Mutating an antibody against a YopX domain protein

The starting design was an antibody Fv, a pair of heavy and light variable domains, modelled against a YopX protein domain-containing protein from Bacteroidota. It sat across a largely helical surface and reached onto the neighbouring strands. Every structure and outcome here was computed, and none comes from a binding measurement.

Target sequence: MVRFTHLGTWGNPYSYRLEQNKSQITATYSKTDGLGGYQAGKRIEQGSKKMNLEKWNAVIEKMNSIDFWNIGTHDENIILDGEEWIFEALIDGRYHFITRNSPDHYDGKDFAELCDLVVHVYNE

Starting design: VH: EVQLVESGGGLVQPGGSLRLSCAASEIIFSRYGFRWVRQAPGKGLEWVSDILRSGLTLYADSVKGRFSISRDNSKNTMYLQMSDLRAEDTAVYYCARRDVFPPPLLNVWGQGTTVTVSS VL: DIQMTQSPASLSASVGDRVTISCQASQDIDVNVNWYQHKPGRAPKLLIFDSSNLATGVPSRFSGSGSGTHFTLTISSLQPEDIATYYCLQKFGTSLTFGGGTKVEIK

Predicted complex (target, then binder):
């Protein structure tokens, strides 16, 4: 399983979850009405669908290329009114997560590309 | 009101090059991915290329190795550099904004710019 | 690439008629289909995403359905402003593929 969660200061929280069960990938999104980082809201939107295995493999390949499992969970970068980007993976009993504040504005480009790829493969 | 305006279309010879631009107004350009879609005369729509907000790029097989998509967030502009142009690349080229919020995807498009590849 | 076969290529109907347009995918794509409306000289417009979800600002006379390999777009009561070419788009594969289009005209 992988999950990208986005907590924006000025927008509703949303998440994308990709789950592999053998050769079948299920993709789920959800959106809540709370403010990111302050309070969990009620679920106001969700969707679920099958996803192409090649898209899943592309996400896994991107994780490996950036050395996801060895990237530190937190860094010390804080941007006022920034966005919190959280990426989690649970694969073969191994769990890791990374959280960054607005990584698309820093040397967090590799992590930002991974998160962006998950959003892309779900929506397209 | 968000608007996308394509430019840089024109007449070009086979084997030639052309750069298309897509200028955005009244949006936070850096928050969005963008897409090129084309329509050849008398044909349907064809996806060409994407650039994500992170800068990650994707291409249709028909244009891989010949076309290059890029973005300049400081100018609110996306580009399509076309090289080794062929007659089958003759089309109206549309740019479109890719939403980052589920569920809407492509909800803002430009009016198109025409590329004609002819000798 | 996943192929989308769209039918009919064109149709003509009267104002108030129910119109149905079909797309057939070359493989099971679940609900990974969008529908677009394209009027000549104008930008394409998203109508339906993920087979059945109405996009914001689209009139409720538009609806979509289907999963697997067969998908439909329905206009419950055709209006003069609905004259356009309609396209399905598959988004299951790593490459995107539009259907060939359906041109809708008023009698």
């Amino acid at each position: 399983m992988v999950r990208f969660t986005h907590l924006g200061t000025w927008g509703n929280p949303y998440s994308y979850r990709l789950e592999q069960n053998k050769s079948q990938i299920t993709a789920t999104y959800s959106k809540t009405d709370g403010l990111g980082g302050y309070q969990a809201g009620k679920r106001i939107e969700q969707g679920s669908k099958k996803m192409n295995l090649e898209k899943w493999n592309a996400v896994i390949e991107k994780m490996n290329s950036i050395d996801f499992w060895n990237i530190g969970t937190h860094d010390e970068n804080i941007i006022l009114d920034g966005e919190e980007w959280i990426f989690e993976a649970l694969i073969d009993g191994r769990y890791h997560f990374i959280t960054r504040n607005s990584p698309d504005h820093y040397d967090g480009k590799d992590f930002a590309e991974l998160c962006d790829l998950v959003v892309h493969v779900y929506n397209e | 009101e968000v608007q996308l305006v394509e430019s840089g279309g024109g007449l070009v010879q086979p084997g030639g090059s052309l750069r298309l631009s897509c200028a955005a107004s009244e949006i936070i350009f850096s928050r969005y991915g963008f897409r090129w879609v084309r329509q050849a005369p008398g044909k349907g729509l064809e996806w060409v290329s994407d650039i994500l907000r992170s800068g990650l790029t994707l291409y249709a097989d028909s244009v891989k190795g010949r076309f290059s998509i890029s973005r300049d967030n400081s100018k609110n502009t996306m580009y399509l550099q076309m090289s080794d142009l062929r007659a089958e690349d003759t089309a109206v080229y549309y740019c479109a904004r890719r939403d980052v919020f589920p569920p809407p995807l492509l909800n803002v498009w430009g009016q198109g710019t025409t590329v004609t590849v002819s000798s | 690439d996943i192929q989308m076969t769209q039918s009919p290529a064109s149709l003509s109907a009267s104002v108030g008629d129910r119109v149905t347009i079909s797309c057939q995918a070359s493989q099971d794509i679940d609900v990974n289909v969008n529908w677009y409306q394209h009027k000549p000289g104008r930008a394409p417009k998203l109508l339906i995403f993920d087979s059945s979800n109405l996009a914001t600002g689209v009139p409720s006379r538009f609806s979509g359905s289907g999963s697997g390999t067969h998908f439909t777009l329905t206009i419950s009561s055709l209006q003069p402003e609905d004259i356009a070419t309609y396209y399905c788009l598959q988004k299951f594969g790593t490459s995107l593929t539009f259907g060939g289009g359906t041109k809708v005209e008023i009698k």

Residues are numbered sequentially along each chain, not by an antibody scheme. The heavy chain's CDR-H2 loop lay along the target helix from A112 to H120, while CDR-H3 reached the target's Y14, Y16 and Y29. The light chain covered the target between K49 and K55. Both chains met at the target's E124, which formed a salt bridge with heavy R35.

The first design carried heavy L52→R, replacing a leucine that rested against the target's D116 and H120. It underperformed the starting design by a wide margin in silico and was dropped. No reliable pose emerged, so contacts cannot explain the result, though a long, charged arginine may have fitted poorly where a compact leucine met the helix.

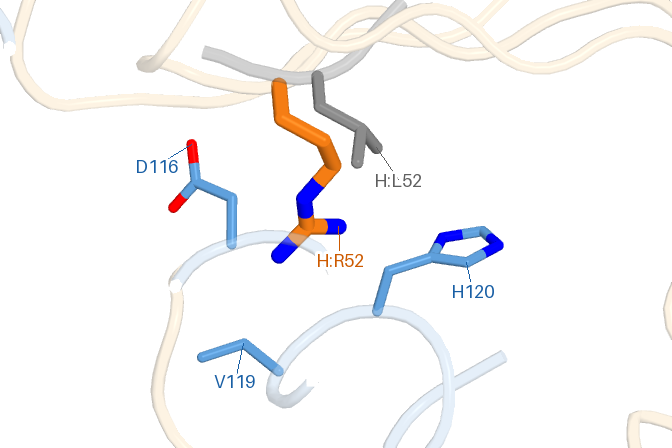
Heavy L52→R beside target D116, V119 and H120, with the old side chain in gray, the new one in orange and the target's residues in blue. The close-ups each come from a single predicted structure, whose polar contacts are dashed; the text counts only contacts that most of the models share.

Next came heavy R98→L + light G93→S. The arginine had hydrogen-bonded to the target's H120, and the glycine had only grazed target N52, K55 and E124. The modelled interaction got stronger, making this the running best. Both new side chains made only faint contact, but heavy D50 settled against target H120, light K91 against N123 and light T94 against K55, while light F92 lost a backbone hydrogen bond. Removing the long arginine may have let its neighbours seat better, although neither mutation was tested alone.

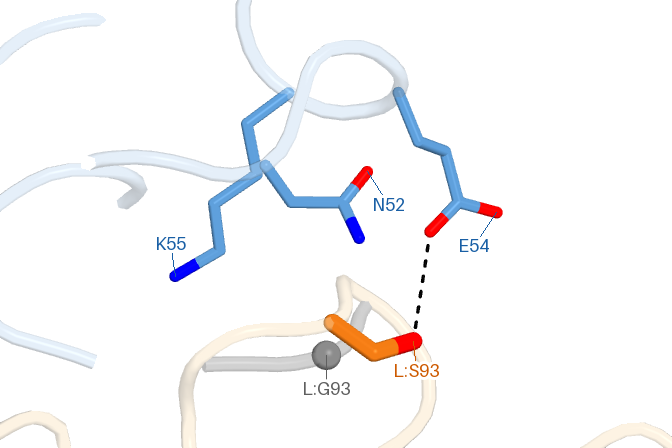
Light G93→S near target N52, E54 and K55.

On that background, light D30→H + S93→W changed an aspartate that hydrogen-bonded to the backbone of target K50, along with the newly placed serine. This design fell far behind the running best in silico and was discarded. The tryptophan lay against target N52 and E54, while the histidine touched K50 without the hydrogen bond. Farther away, heavy R53 traded its salt bridge with target D116 for one with E83. The lost bond or the added bulk could have shifted the fit.

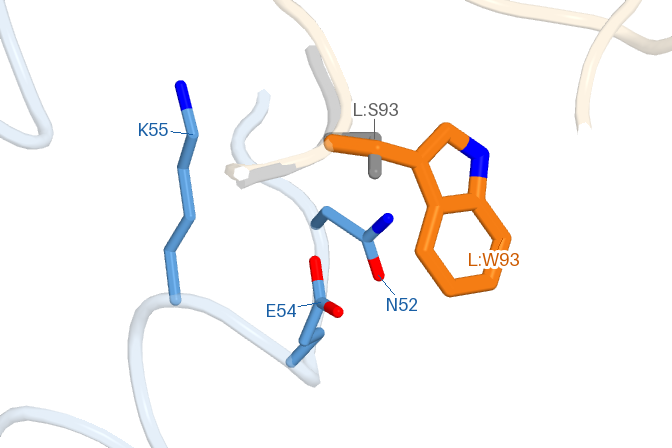
Light S93→W with target N52, E54 and K55.

Heavy R53→P + light T94→L altered both chains. The arginine had touched target W85 and formed salt bridges with D104 and D116, and the threonine had contacted target E54 and K55, hydrogen-bonding to E54. The pair outperformed the running best in silico and was carried forward. Proline now rested on D116, and leucine kept the threonine's packing and backbone hydrogen bond while giving up the side-chain one. Proline may have stiffened CDR-H2, and leucine may have suited the hydrocarbon stems of E54 and K55.

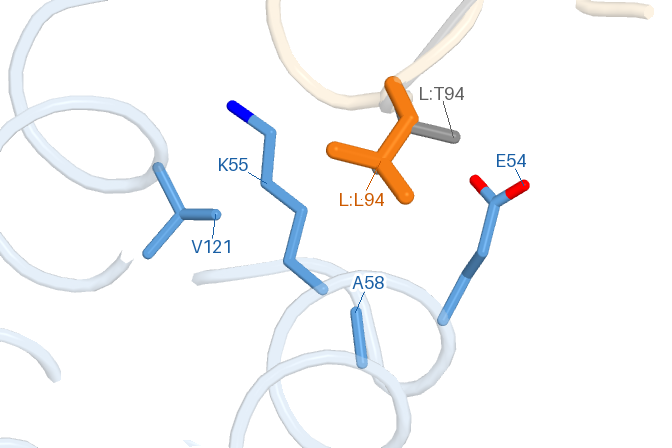
Light T94→L among target E54, K55, A58 and V121.

In light S93→D + L94→R, both old residues had hydrogen-bonded to target E54, the leucine through a backbone bond. The modelled interaction got weaker, so the running best stayed. The arginine reached target A58 and formed a salt bridge with E124, but heavy R35 lost its own bridge to that residue. The aspartate also put a negative charge beside E54. Repulsion and competition for E124 were both plausible costs.

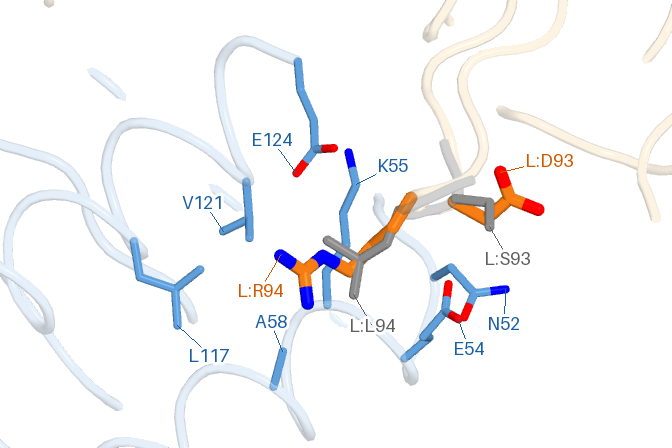
Light S93→D + L94→R, with target residues including N52, E54, K55, A58 and E124.

Heavy D50→Y + light L94→N replaced the aspartate lying against target H120 and the leucine covering target E54 and K55. The result was a much weaker modelled interaction, and neither mutation was kept. The tyrosine left H120 and merely brushed E124. The asparagine still touched E54 but lost the backbone hydrogen bond and the K55 contact. Loosening at either site could account for the drop.

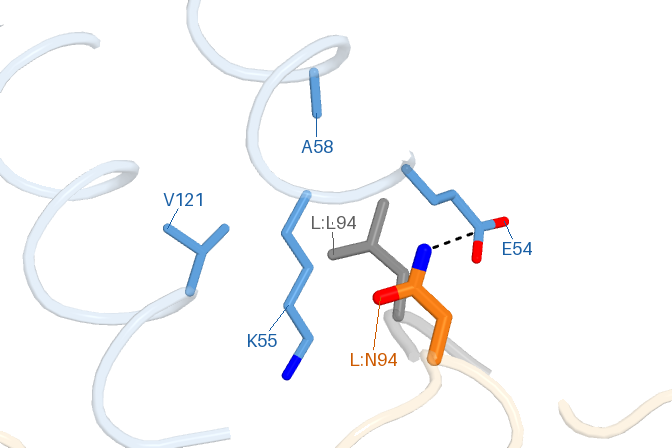
Light L94→N beside target E54, K55, A58 and V121.

Light V31→I + S93→G enlarged a valine that touched target K49 and removed the serine hydroxyl bonded to target E54. The modelled interaction was essentially unchanged, and the running best stood. Isoleucine kept the K49 contact, while glycine lost the hydrogen bond. That bond apparently mattered little, which hints that heavy R98→L contributed more to the earlier paired gain.

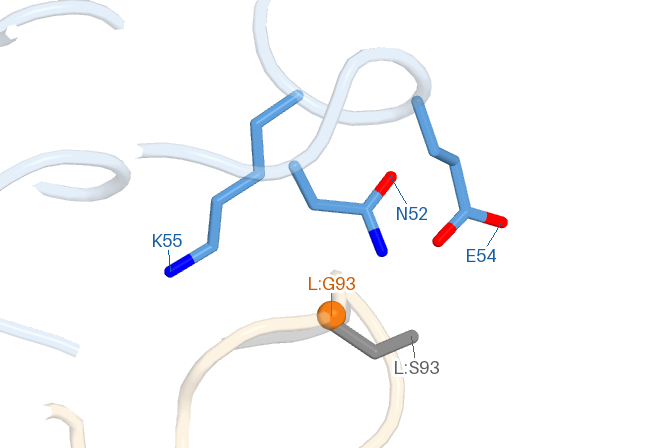
Light S93→G near target N52, E54 and K55.

The following design was heavy L98→K + light D30→L. By now the heavy leucine rested on target E124, and the light aspartate still bonded to the backbone of target K50. It underperformed in silico and was set aside. Lysine gained a hydrogen bond to target H120 and a salt bridge with E124, but heavy D50 left H120 and sat near the like-charged E124. Light L30 and N32 both lacked the earlier bonds to the K50 backbone. These losses probably outweighed the new polar contacts.

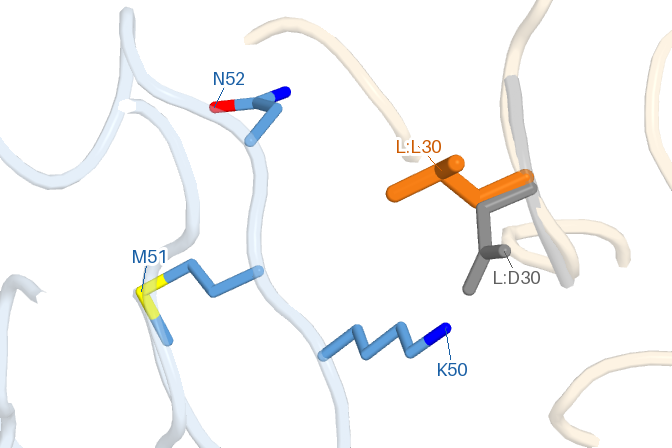
Light D30→L by target K50, M51 and N52, with the old binder laid onto the new pose.

Heavy R35→F + light D30→N neutralised the arginine paired with target E124 and the aspartate bonded to target K50. The modelled interaction weakened, leaving the running best in place. Asparagine preserved the K50 hydrogen bond, whereas phenylalanine hardly reached E124, and heavy D50 again sat close to that glutamate. The missing positive charge between these acids was the likelier cause, though the pairing leaves this unproven.

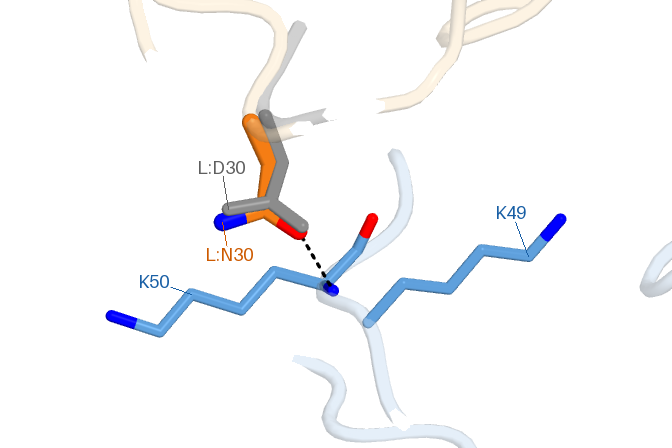
Light D30→N next to target K49 and K50.

Heavy L105→Q changed a CDR-H3 residue with no lasting target contact. It performed on a par with the running best in silico and was not adopted. Glutamine found no steady partner either, which probably explains the indifference.

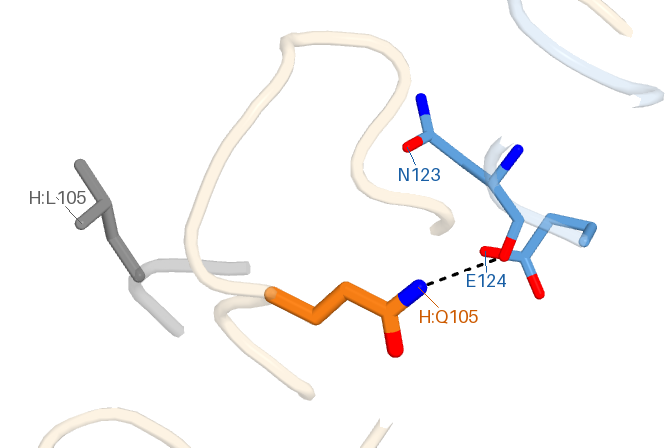
Heavy L105→Q with target N123 and E124, the old binder overlaid on the new pose.

Heavy P102→T + light F92→G replaced a proline nestled against target Y16, Y29 and N123 and a phenylalanine lying on target M51 and N52. The modelled interaction held about steady, and the running best was retained. Threonine added hydrogen bonds to Y16 and N123, while glycine exchanged the ring's packing for a backbone hydrogen bond to N52. Gains and losses may have cancelled, or both positions may be tolerant.

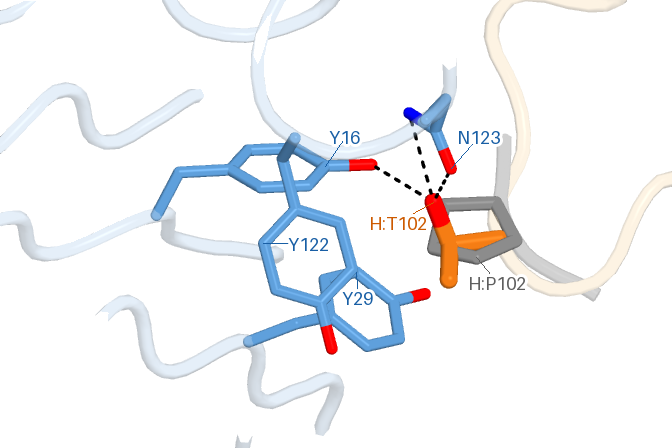
Heavy P102→T among target Y16, Y29, Y122 and N123.

Heavy S54→A removed the hydroxyl from a serine that touched target E113 and held D116 through side-chain and backbone hydrogen bonds. This single mutation outperformed the running best in silico and was kept. Alanine retained the backbone bond and sat against target A112 and E113. A hydroxyl must shed water to enter an interface, and its hydrogen bond may not have repaid that cost here, leaving a small nonpolar group better suited.

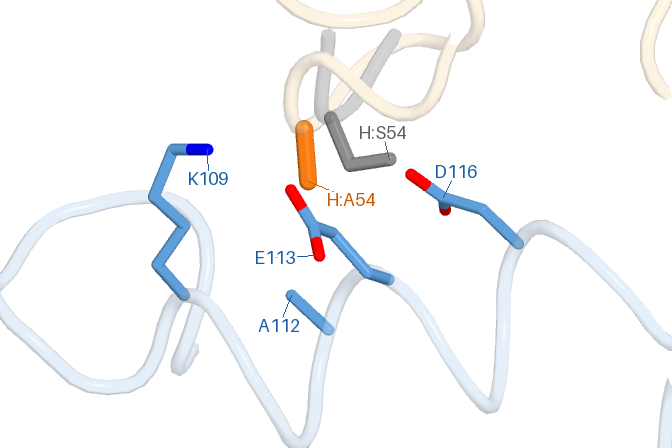
Heavy S54→A against target K109, A112, E113 and D116.

Heavy F34→Y + V100→P combined a position lacking steady target contact with a valine that made backbone hydrogen bonds to target Y16 and N123. The design came out about level in silico and was not taken forward. Tyrosine stayed out of contact and proline kept those bonds, suggesting that the backbone mattered more than the side chain at heavy position 100.

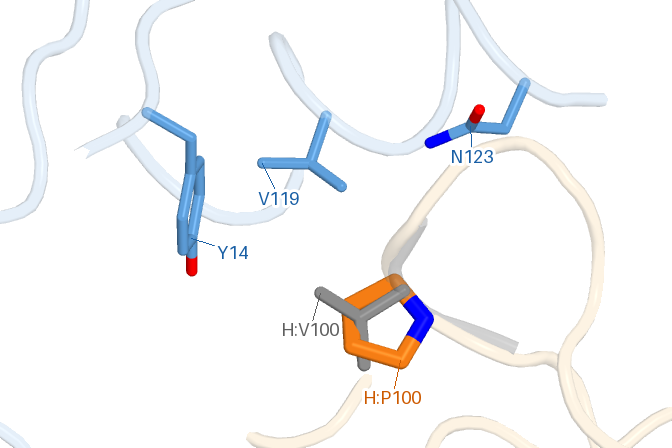
Heavy V100→P with target Y14, V119 and N123.

Heavy V100→P + L105→Q revisited that backbone-bonded valine and the leucine with no stable partner. The modelled interaction showed no clear change, so the running best remained. Proline bonded to target Y16 but no longer to N123, and glutamine made no lasting contact, consistent with both sites being permissive.

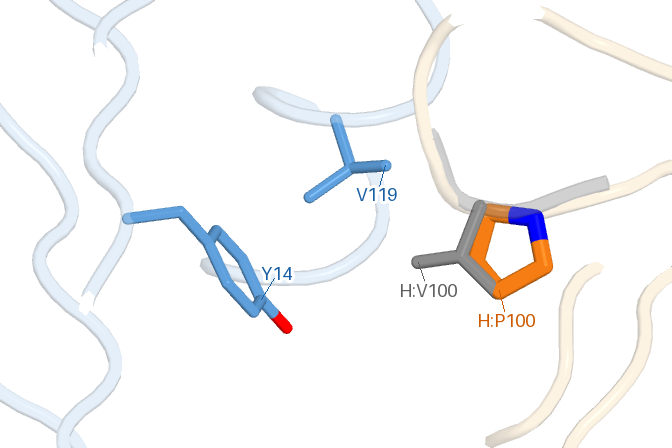
Heavy V100→P near target Y14 and V119.

The best design overall carried heavy R53→P + S54→A + R98→L and light G93→S + T94→L. It far outperformed the starting design in silico, with a confidently predicted interface.

Final design: VH: EVQLVESGGGLVQPGGSLRLSCAASEIIFSRYGFRWVRQAPGKGLEWVSDILPAGLTLYADSVKGRFSISRDNSKNTMYLQMSDLRAEDTAVYYCARLDVFPPPLLNVWGQGTTVTVSS VL: DIQMTQSPASLSASVGDRVTISCQASQDIDVNVNWYQHKPGRAPKLLIFDSSNLATGVPSRFSGSGSGTHFTLTISSLQPEDIATYYCLQKFSLSLTFGGGTKVEIK

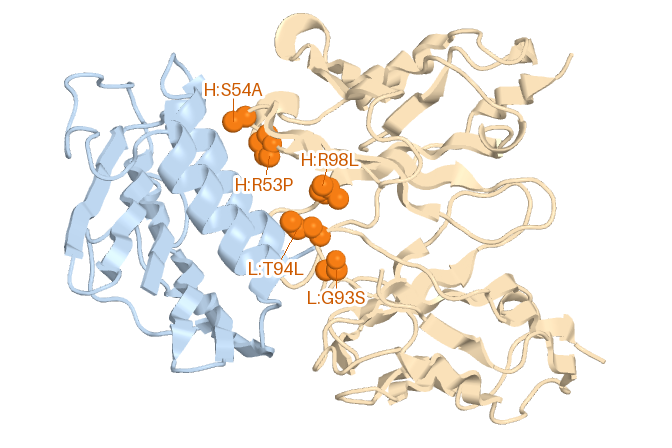
The whole final complex, with the target in pale blue, the binder in pale orange and side chains that differ from the start as orange spheres.

Along the target helix from A112 to H120, the predictions favored compact, nonpolar side chains: leucine at heavy 52, proline at heavy 53 and alanine at heavy 54, with a backbone hydrogen bond to D116. Only the alanine's benefit was isolated. Around target H120 and E124, they favored keeping heavy D50 and the heavy R35 salt bridge, with leucine at heavy 98. On the light chain, they favored a hydrogen-bond acceptor such as D30 facing the target's K50 backbone, a small neutral residue at 93, and leucine at 94 against target E54 and K55.

The predictions argued against arginine at heavy 52 and, less directly because the mutations came in pairs, against bulk or negative charge at light 93, arginine or asparagine at light 94, and disturbing heavy R35 or D50. Although this target surface is rich in charged residues, the modelled interaction gained more from snug nonpolar contacts than from new salt bridges.